Q: The target is a PUM-HD domain-containing protein from land plants, with this sequence: MTLQHVLEHGEPHERSAIITMLTGQIVQMSQQKFASNVIEKCLTFGTPAERQMLVNEMLGSTDENDPLQVMMKDQFANYVVQKLLETCDDQQLELILNRIKVHLNALKKYTYGKHIVARVEKLVAAGERRISILTPHPAQMA

The starting design is this 65-residue minibinder: NREAYEGLTPSELAINLLAMDEENRRENRALIRELVRMIAEAVEREGTAEARRALRIVRREFRGV

Co-folded model of the target and the binder:
Amino acid sequence: MTLQHVLEHGEPHERSAIITMLTGQIVQMSQQKFASNVIEKCLTFGTPAERQMLVNEMLGSTDENDPLQVMMKDQFANYVVQKLLETCDDQQLELILNRIKVHLNALKKYTYGKHIVARVEKLVAAGERRISILTPHPAQMA
Amino acid sequence: NREAYEGLTPSELAINLLAMDEENRRENRALIRELVRMIAEAVEREGTAEARRALRIVRREFRGV
């Protein structure tokens, strides 16, 4: 029985046990060929509270190396970031996009080729369209 | 590629083993043997409950390795 199968098809308590086991290891596991797929499944099938825990680990603390920057540079974890942007709620999305934009210019210099930067820019643009729909233009409210 | 897994704890190695789907397991038998060996070496070196638990889990899951 694989971890991916249990996350997709298992009972809620079985799913939660796997996600709890991964607590504190999310960024490290996201950078591994096989474990990264499990992290993507956690984002897809986890509860809102469990997803919030994953988001918190990926955002990290304010004064250390930025986990999102590390993950966006990584051959596997960049797909986890893409899944994160696809599955997060609007409040989470705003926080994540603001953090990514801080690093975007630096990433253009040191990323895996132009394809990773282009993909991230598409995700940022899509996320910003979601946010702009939620913030009515002030002139229209008058 | 063993280099990608150097420095991982026995629990982290077990997570990667258990993360493989059936196709990955068929295609990566040599890697599976190497990762299981790395956990077994950690049990001999450290003897921690973590390492022993990880070895039990992966040996049960990958019988015949």

Where do they meet?

A: Every structure and outcome here is a computed prediction, not an assay result. The binder's first helix lies against a largely hydrophobic patch formed by target Leu3, Met21, Leu22, Met29 and Phe34, with several glutamines nearby. Binder Ala19, Met20, Asn24 and Leu31 gather around that phenylalanine.

Q: With the starting design as the baseline, does changing binder alanine 19 to leucine undermine what it does well?

A: Yes, it is predicted to undermine it badly. At the end of helix 1, Ala19 rests against target Phe34, and its backbone hydrogen-bonds to target Gln4. The leucine candidate has no reliable placement, suggesting too little room for a larger side chain.

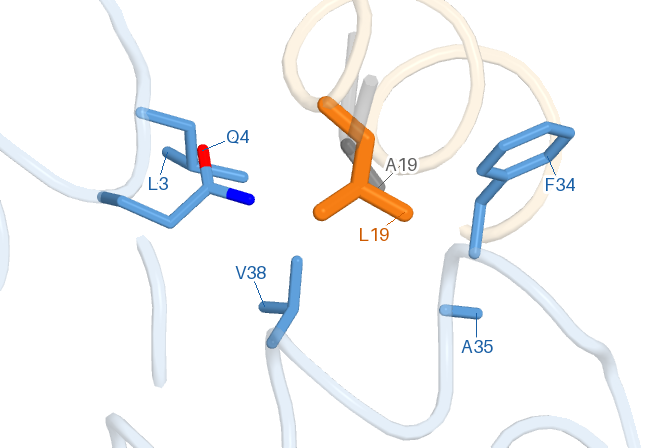
Alanine 19 to leucine, with the old side chain gray, the new one orange, and target Leu3, Gln4 and Phe34 blue. Here and below, any dashes link polar atoms that lie close in one sampled model; the text counts only contacts that most of the models share.

Q: How does a candidate combining alanine 4 to proline, glutamate 12 to glutamine and alanine 49 to proline compare?

A: It probably outperforms the baseline, and replaces it. Gln12, in helix 1, keeps the contact with target Met29 and adds hydrogen bonds to target Gln25 and Gln28, plausibly because an amide can both donate and accept them. Loop position 4, which only grazed target Gln32, now bonds to it through the backbone. Position 49, in helix 3, makes no lasting contact either way. No edit can take sole credit.

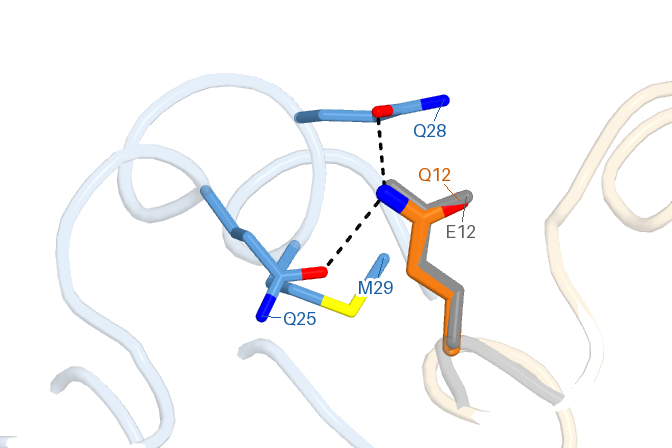
Glutamate 12 to glutamine, beside target Gln25, Gln28 and Met29.

Q: Is a candidate with glutamine 12 to glutamate, isoleucine 15 to methionine and methionine 20 to aspartate a weaker or stronger partner?

A: Much weaker, the predictions suggest, with no settled binding position. The edits remove the Gln12 amide, reshape the side chain touching target Met21, Leu22 and Met29, and put a charge beside target Phe34. Any of these could contribute.

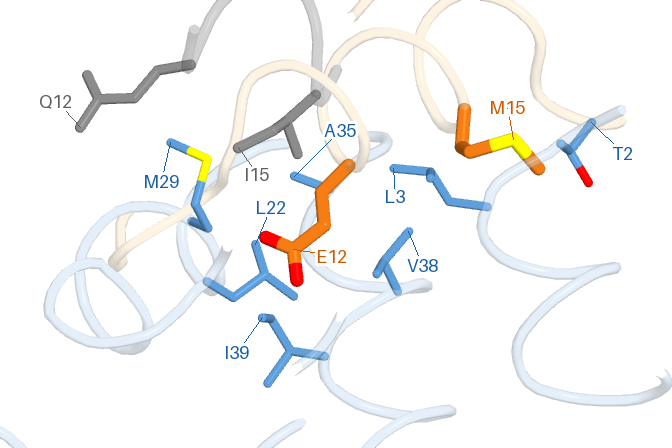
Isoleucine 15 to methionine and glutamine 12 to glutamate, overlaid on the baseline pose with target Leu22 and Met29.

Q: Do tyrosine 5 to isoleucine, alanine 19 to leucine and arginine 25 to histidine undermine the baseline?

A: Yes, severely, and no clear complex is predicted. Binder Tyr5 only brushes target Gln32 and Phe34, as binder Arg25 does target Met1 and Thr2. Leucine 19, already damaging alone, is the likeliest cause.

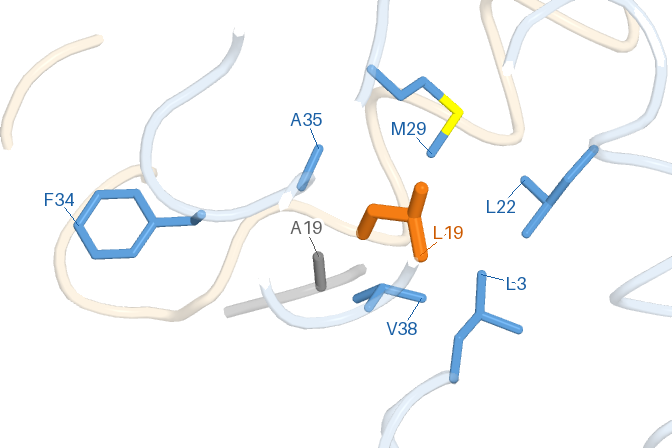
Alanine 19 to leucine, among target Phe34, Ala35 and Val38.

Q: How do glutamine 12 to glutamate, methionine 20 to aspartate and arginine 56 to alanine affect the binder?

A: It probably falls far below the baseline, and its placement becomes uncertain. Arg56, in helix 3, has no steady target contact, so suspicion falls on the two acids introduced at the interface.

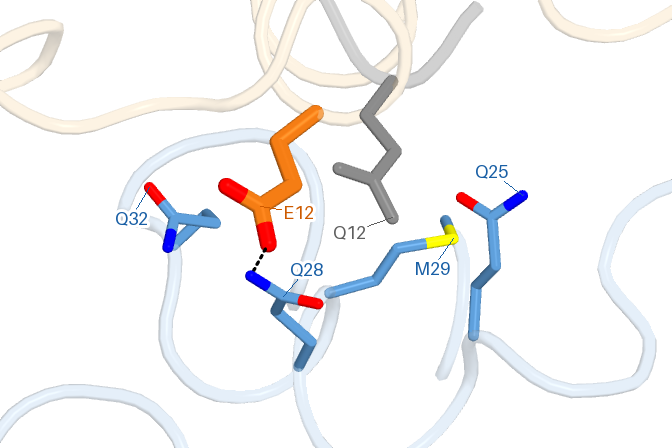
Glutamine 12 to glutamate, near target Gln25, Gln28 and Met29.

Q: Do isoleucine 15 to tyrosine, asparagine 24 to serine and arginine 25 to alanine make a weaker or stronger partner?

A: Weaker, as modelled. Tyr15 keeps isoleucine's contacts and adds a hydrogen bond to the backbone of target Met21. Ser24 still meets target Phe34, while Ala25 has no steady contact. However, binder Pro4 and Asn16 lose their hydrogen bonds to target Gln32 and Ala35. The bulky ring may shift the helix, gaining a bond at the expense of others.

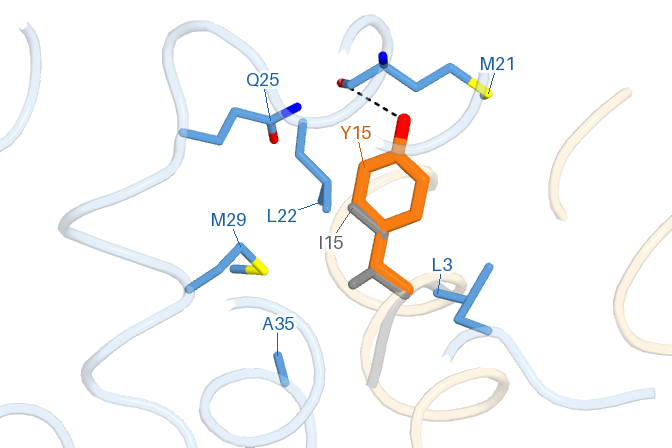
Isoleucine 15 to tyrosine, with target Met21, Leu22 and Met29.

Q: Do leucine 8 to isoleucine, isoleucine 15 to alanine and asparagine 28 to glycine set the baseline back?

A: Yes, the predicted setback is large, with no dependable pose. Alanine probably leaves a hydrophobic gap where Ile15 sat. Reshaping binder Leu8 beside target Gln28, or loosening helix 2 with glycine, could add to the loss.

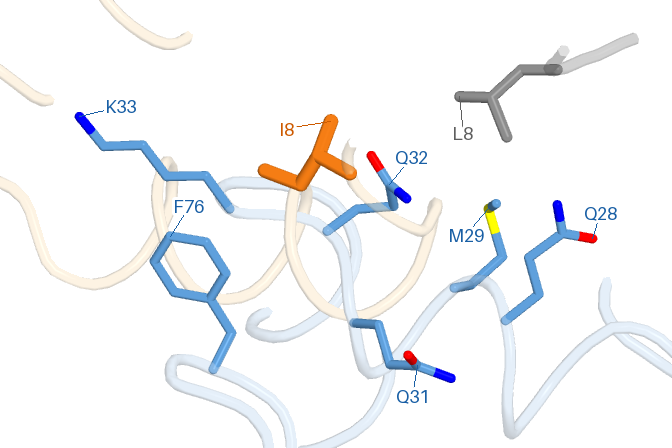
Leucine 8 to isoleucine, overlaid on the baseline pose with target Gln28, Met29 and Gln32.

Q: How does a candidate with leucine 18 to arginine, arginine 25 to valine and glutamate 61 to tyrosine fare?

A: Probably far worse, and it cannot be placed reliably. Binder Leu18 lies against target Leu3, their backbones hydrogen-bonded, while Glu61 in helix 3 bonds to the backbone of target Met1. A charge at 18 and a ring at 61 may disturb this hold on the target's first residues.

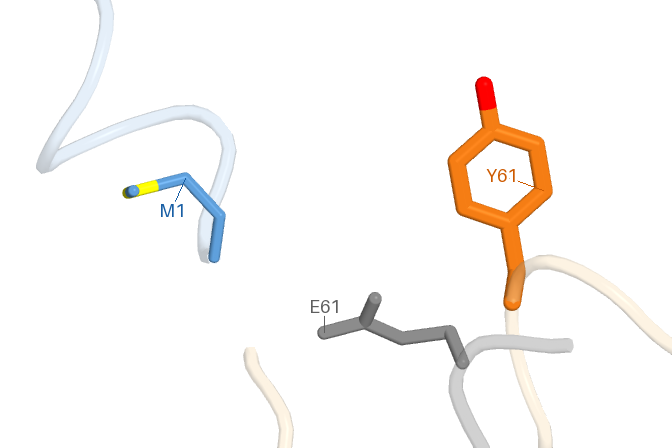
Glutamate 61 to tyrosine, overlaid on the baseline pose with target Met1.

Q: Does methionine 20 to serine alone give a weaker or stronger partner?

A: Much weaker, by prediction, with no clear docking position. Met20, in the loop after helix 1, leans on target Phe34. Serine is presumably too short and polar to cover the ring.

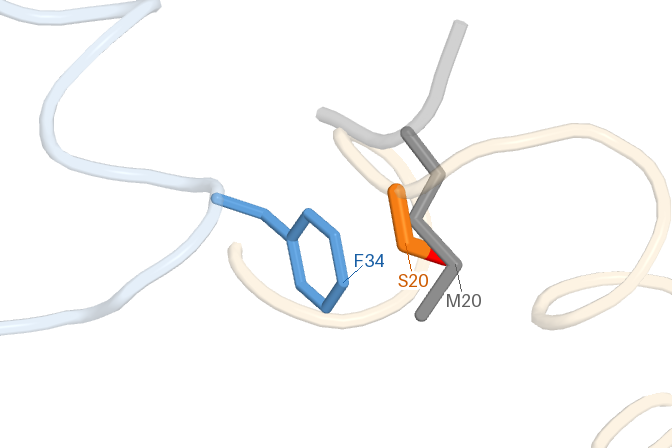
Methionine 20 to serine, beside target Phe34.

Q: Does methionine 20 to aspartate alone undermine the baseline?

A: Yes, heavily, and no convincing complex is predicted. Like serine, aspartate removes hydrophobic surface from beside target Phe34. This edit could be enough to explain both earlier combinations containing it.

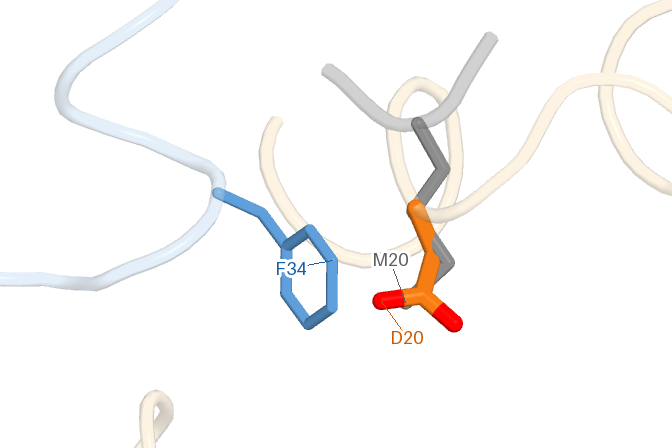
Methionine 20 to aspartate, beside target Phe34.

Q: How does leucine 18 to tyrosine compare?

A: It probably outperforms the baseline, and is carried forward. Tyr18 keeps both the backbone bond and the packing with target Leu3. Binder Tyr5, Leu8 and Ile15 gain contacts with target Gln32, Met29 and Ala35 respectively, while Glu61 loses its bond to target Met1. The larger ring may seat the binder a little differently.

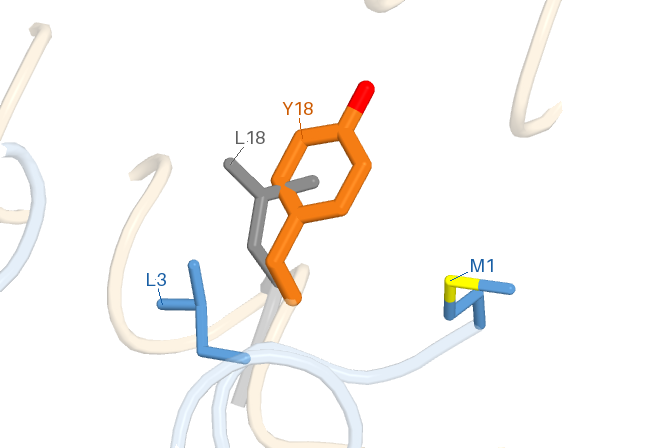
Leucine 18 to tyrosine, with target Met1 and Leu3.

Q: Is the proline 4 to alanine candidate weaker or stronger?

A: Apparently neither in the predictions, so Pro4 stays. Alanine makes the same backbone bond to target Gln32, so that bond does not seem to need proline.

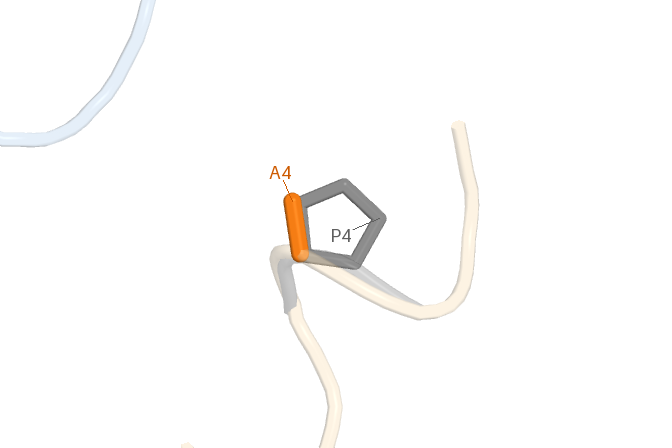
Proline 4 to alanine, with no target residue close enough to draw.

Q: Do asparagine 24 to tryptophan, arginine 25 to leucine and glutamate 61 to valine undermine the baseline?

A: Yes, the computed loss is large and the pose unresolved. Binder Arg25 and Glu61 only skim target Met1 here, whereas Asn24 in helix 2 sits against target Phe34. Crowding by tryptophan is plausible, though that edit is not isolated.

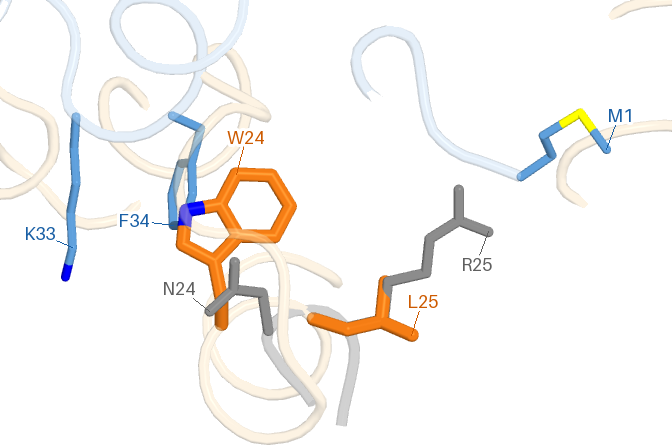
Asparagine 24 to tryptophan and arginine 25 to leucine, overlaid on the baseline pose with target Met1, Lys33 and Phe34.

Q: What is the effect of glutamine 12 to glutamate, asparagine 16 to alanine and asparagine 28 to leucine?

A: The candidate probably underperforms by a wide margin, with no trustworthy placement. Alanine cannot reproduce Asn16's bond to the backbone of target Ala35, and glutamate cannot donate hydrogen bonds to target Gln25 or Gln28. Binder Asn28 has only a glancing contact with target Phe34 to lose.

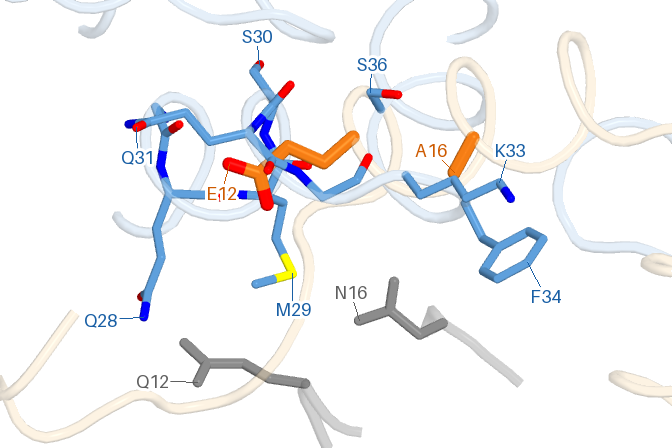
Asparagine 16 to alanine and glutamine 12 to glutamate, overlaid on the baseline pose with target Gln28, Met29 and Gln32.

Q: Is the binder weaker or stronger with isoleucine 15 to valine, asparagine 16 to tryptophan and alanine 19 to arginine?

A: Far weaker, as computed, and without a defined pose. Valine shortens the hydrophobic reach of position 15, tryptophan removes the amide bonding to target Ala35, and arginine brings bulk and charge beside target Phe34. Their effects cannot be separated.

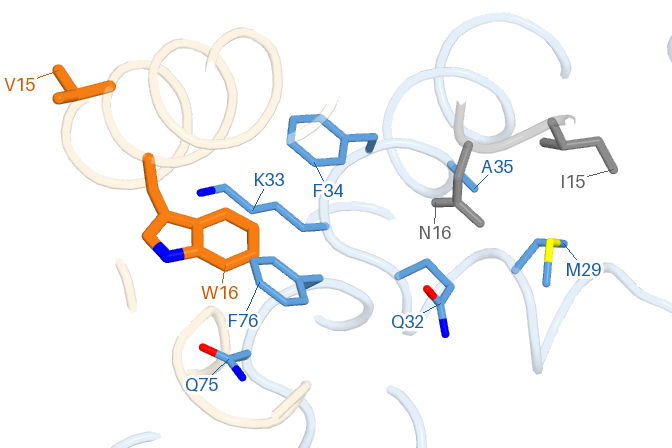
Isoleucine 15 to valine and asparagine 16 to tryptophan, overlaid on the baseline pose with target Met29, Gln32 and Ala35.

Q: Do tyrosine 18 to leucine, asparagine 24 to aspartate and proline 49 to alanine undermine the baseline?

A: No, they are predicted to build on it, and this candidate becomes the baseline. Leu18 keeps its hold on target Leu3, Asp24 still touches target Phe34, and Ala49 has no steady contact. Binder Glu61 regains its bond to target Met1, while binder Leu8 and Ile15 lose target Met29 and Ala35 respectively. These contacts do not clearly explain the gain, especially as tyrosine 18 was favored on its own.

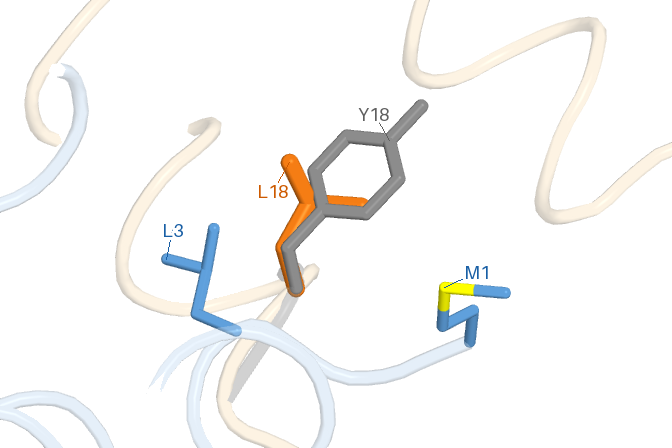
Tyrosine 18 to leucine, with target Met1 and Leu3.

Q: How does asparagine 16 to histidine measure up?

A: It probably falls well short of the baseline, a large loss. His16 touches target Gln32, Lys33 and Phe34 but lacks asparagine's bond to the backbone of target Ala35, and binder Pro4 loses its bond to target Gln32. Broader contact seems a poor substitute for well-placed hydrogen bonds.

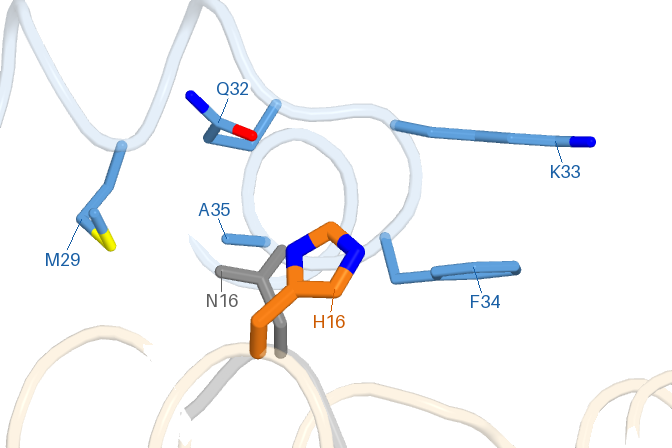
Asparagine 16 to histidine, among target Gln32, Lys33, Phe34 and Ala35.

Q: On this baseline, is the alanine 19 to leucine candidate weaker or stronger?

A: Much weaker, the predictions indicate, again without a reliable pose. The edits adopted elsewhere apparently open no extra room beside target Phe34.

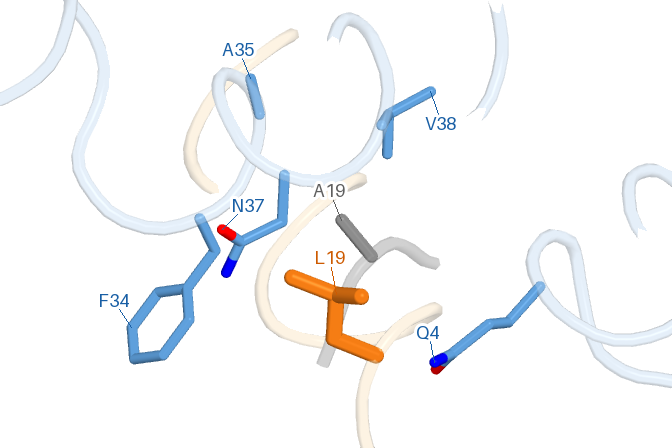
Alanine 19 to leucine, near target Gln4, Phe34 and Val38.

Q: Do glutamine 12 to lysine, isoleucine 15 to lysine and asparagine 28 to leucine undermine the baseline?

A: Yes, greatly, with no settled complex predicted. Lysine at 12 cannot accept hydrogen bonds as glutamine can, and at 15 it would bury a charge among target Met21, Leu22 and Met29. Both look more costly than changing the peripheral binder Asn28.

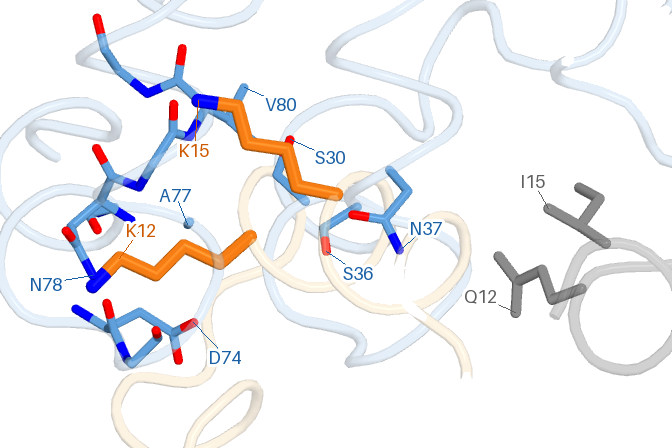
Isoleucine 15 to lysine and glutamine 12 to lysine, overlaid on the baseline pose with target Ser36, Asn78 and Tyr79.

Q: Which design comes out best overall?

A: The candidate that differs from the start by alanine 4 to proline, glutamate 12 to glutamine and asparagine 24 to aspartate. It is predicted to be far better than the start, with a confidently modelled interface. Its sequence is: NREPYEGLTPSQLAINLLAMDEEDRRENRALIRELVRMIAEAVEREGTAEARRALRIVRREFRGV

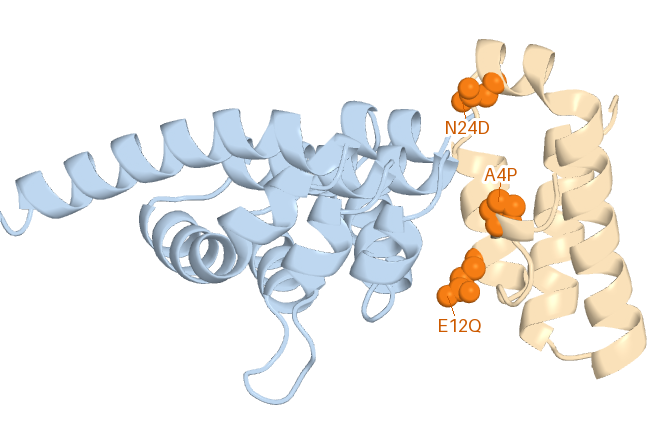
The final complex, with the target pale blue, the binder pale orange and side chains that differ from the start as orange spheres.

Q: What does this target want from a binder?

A: The predictions favor a first helix that combines hydrophobic packing with well-placed amides. That means isoleucine at 15 against target Met21, Leu22 and Met29, and leucine or tyrosine at 18 against target Leu3. Glutamine at 12 pairs with target Gln25 and Gln28, and asparagine at 16 reaches the backbone of target Ala35. Around target Phe34, they favor a small Ala19, a hydrophobic Met20 and, less certainly, a compact polar residue at 24. Binder position 4 accepts proline or alanine.

The clearest things to avoid are leucine at 19, serine or aspartate at 20, and histidine at 16, each predicted to be very costly alone. Charges at 12, 15 or 18 and bulk at 24 also look unfavorable, though that evidence comes only from combined edits.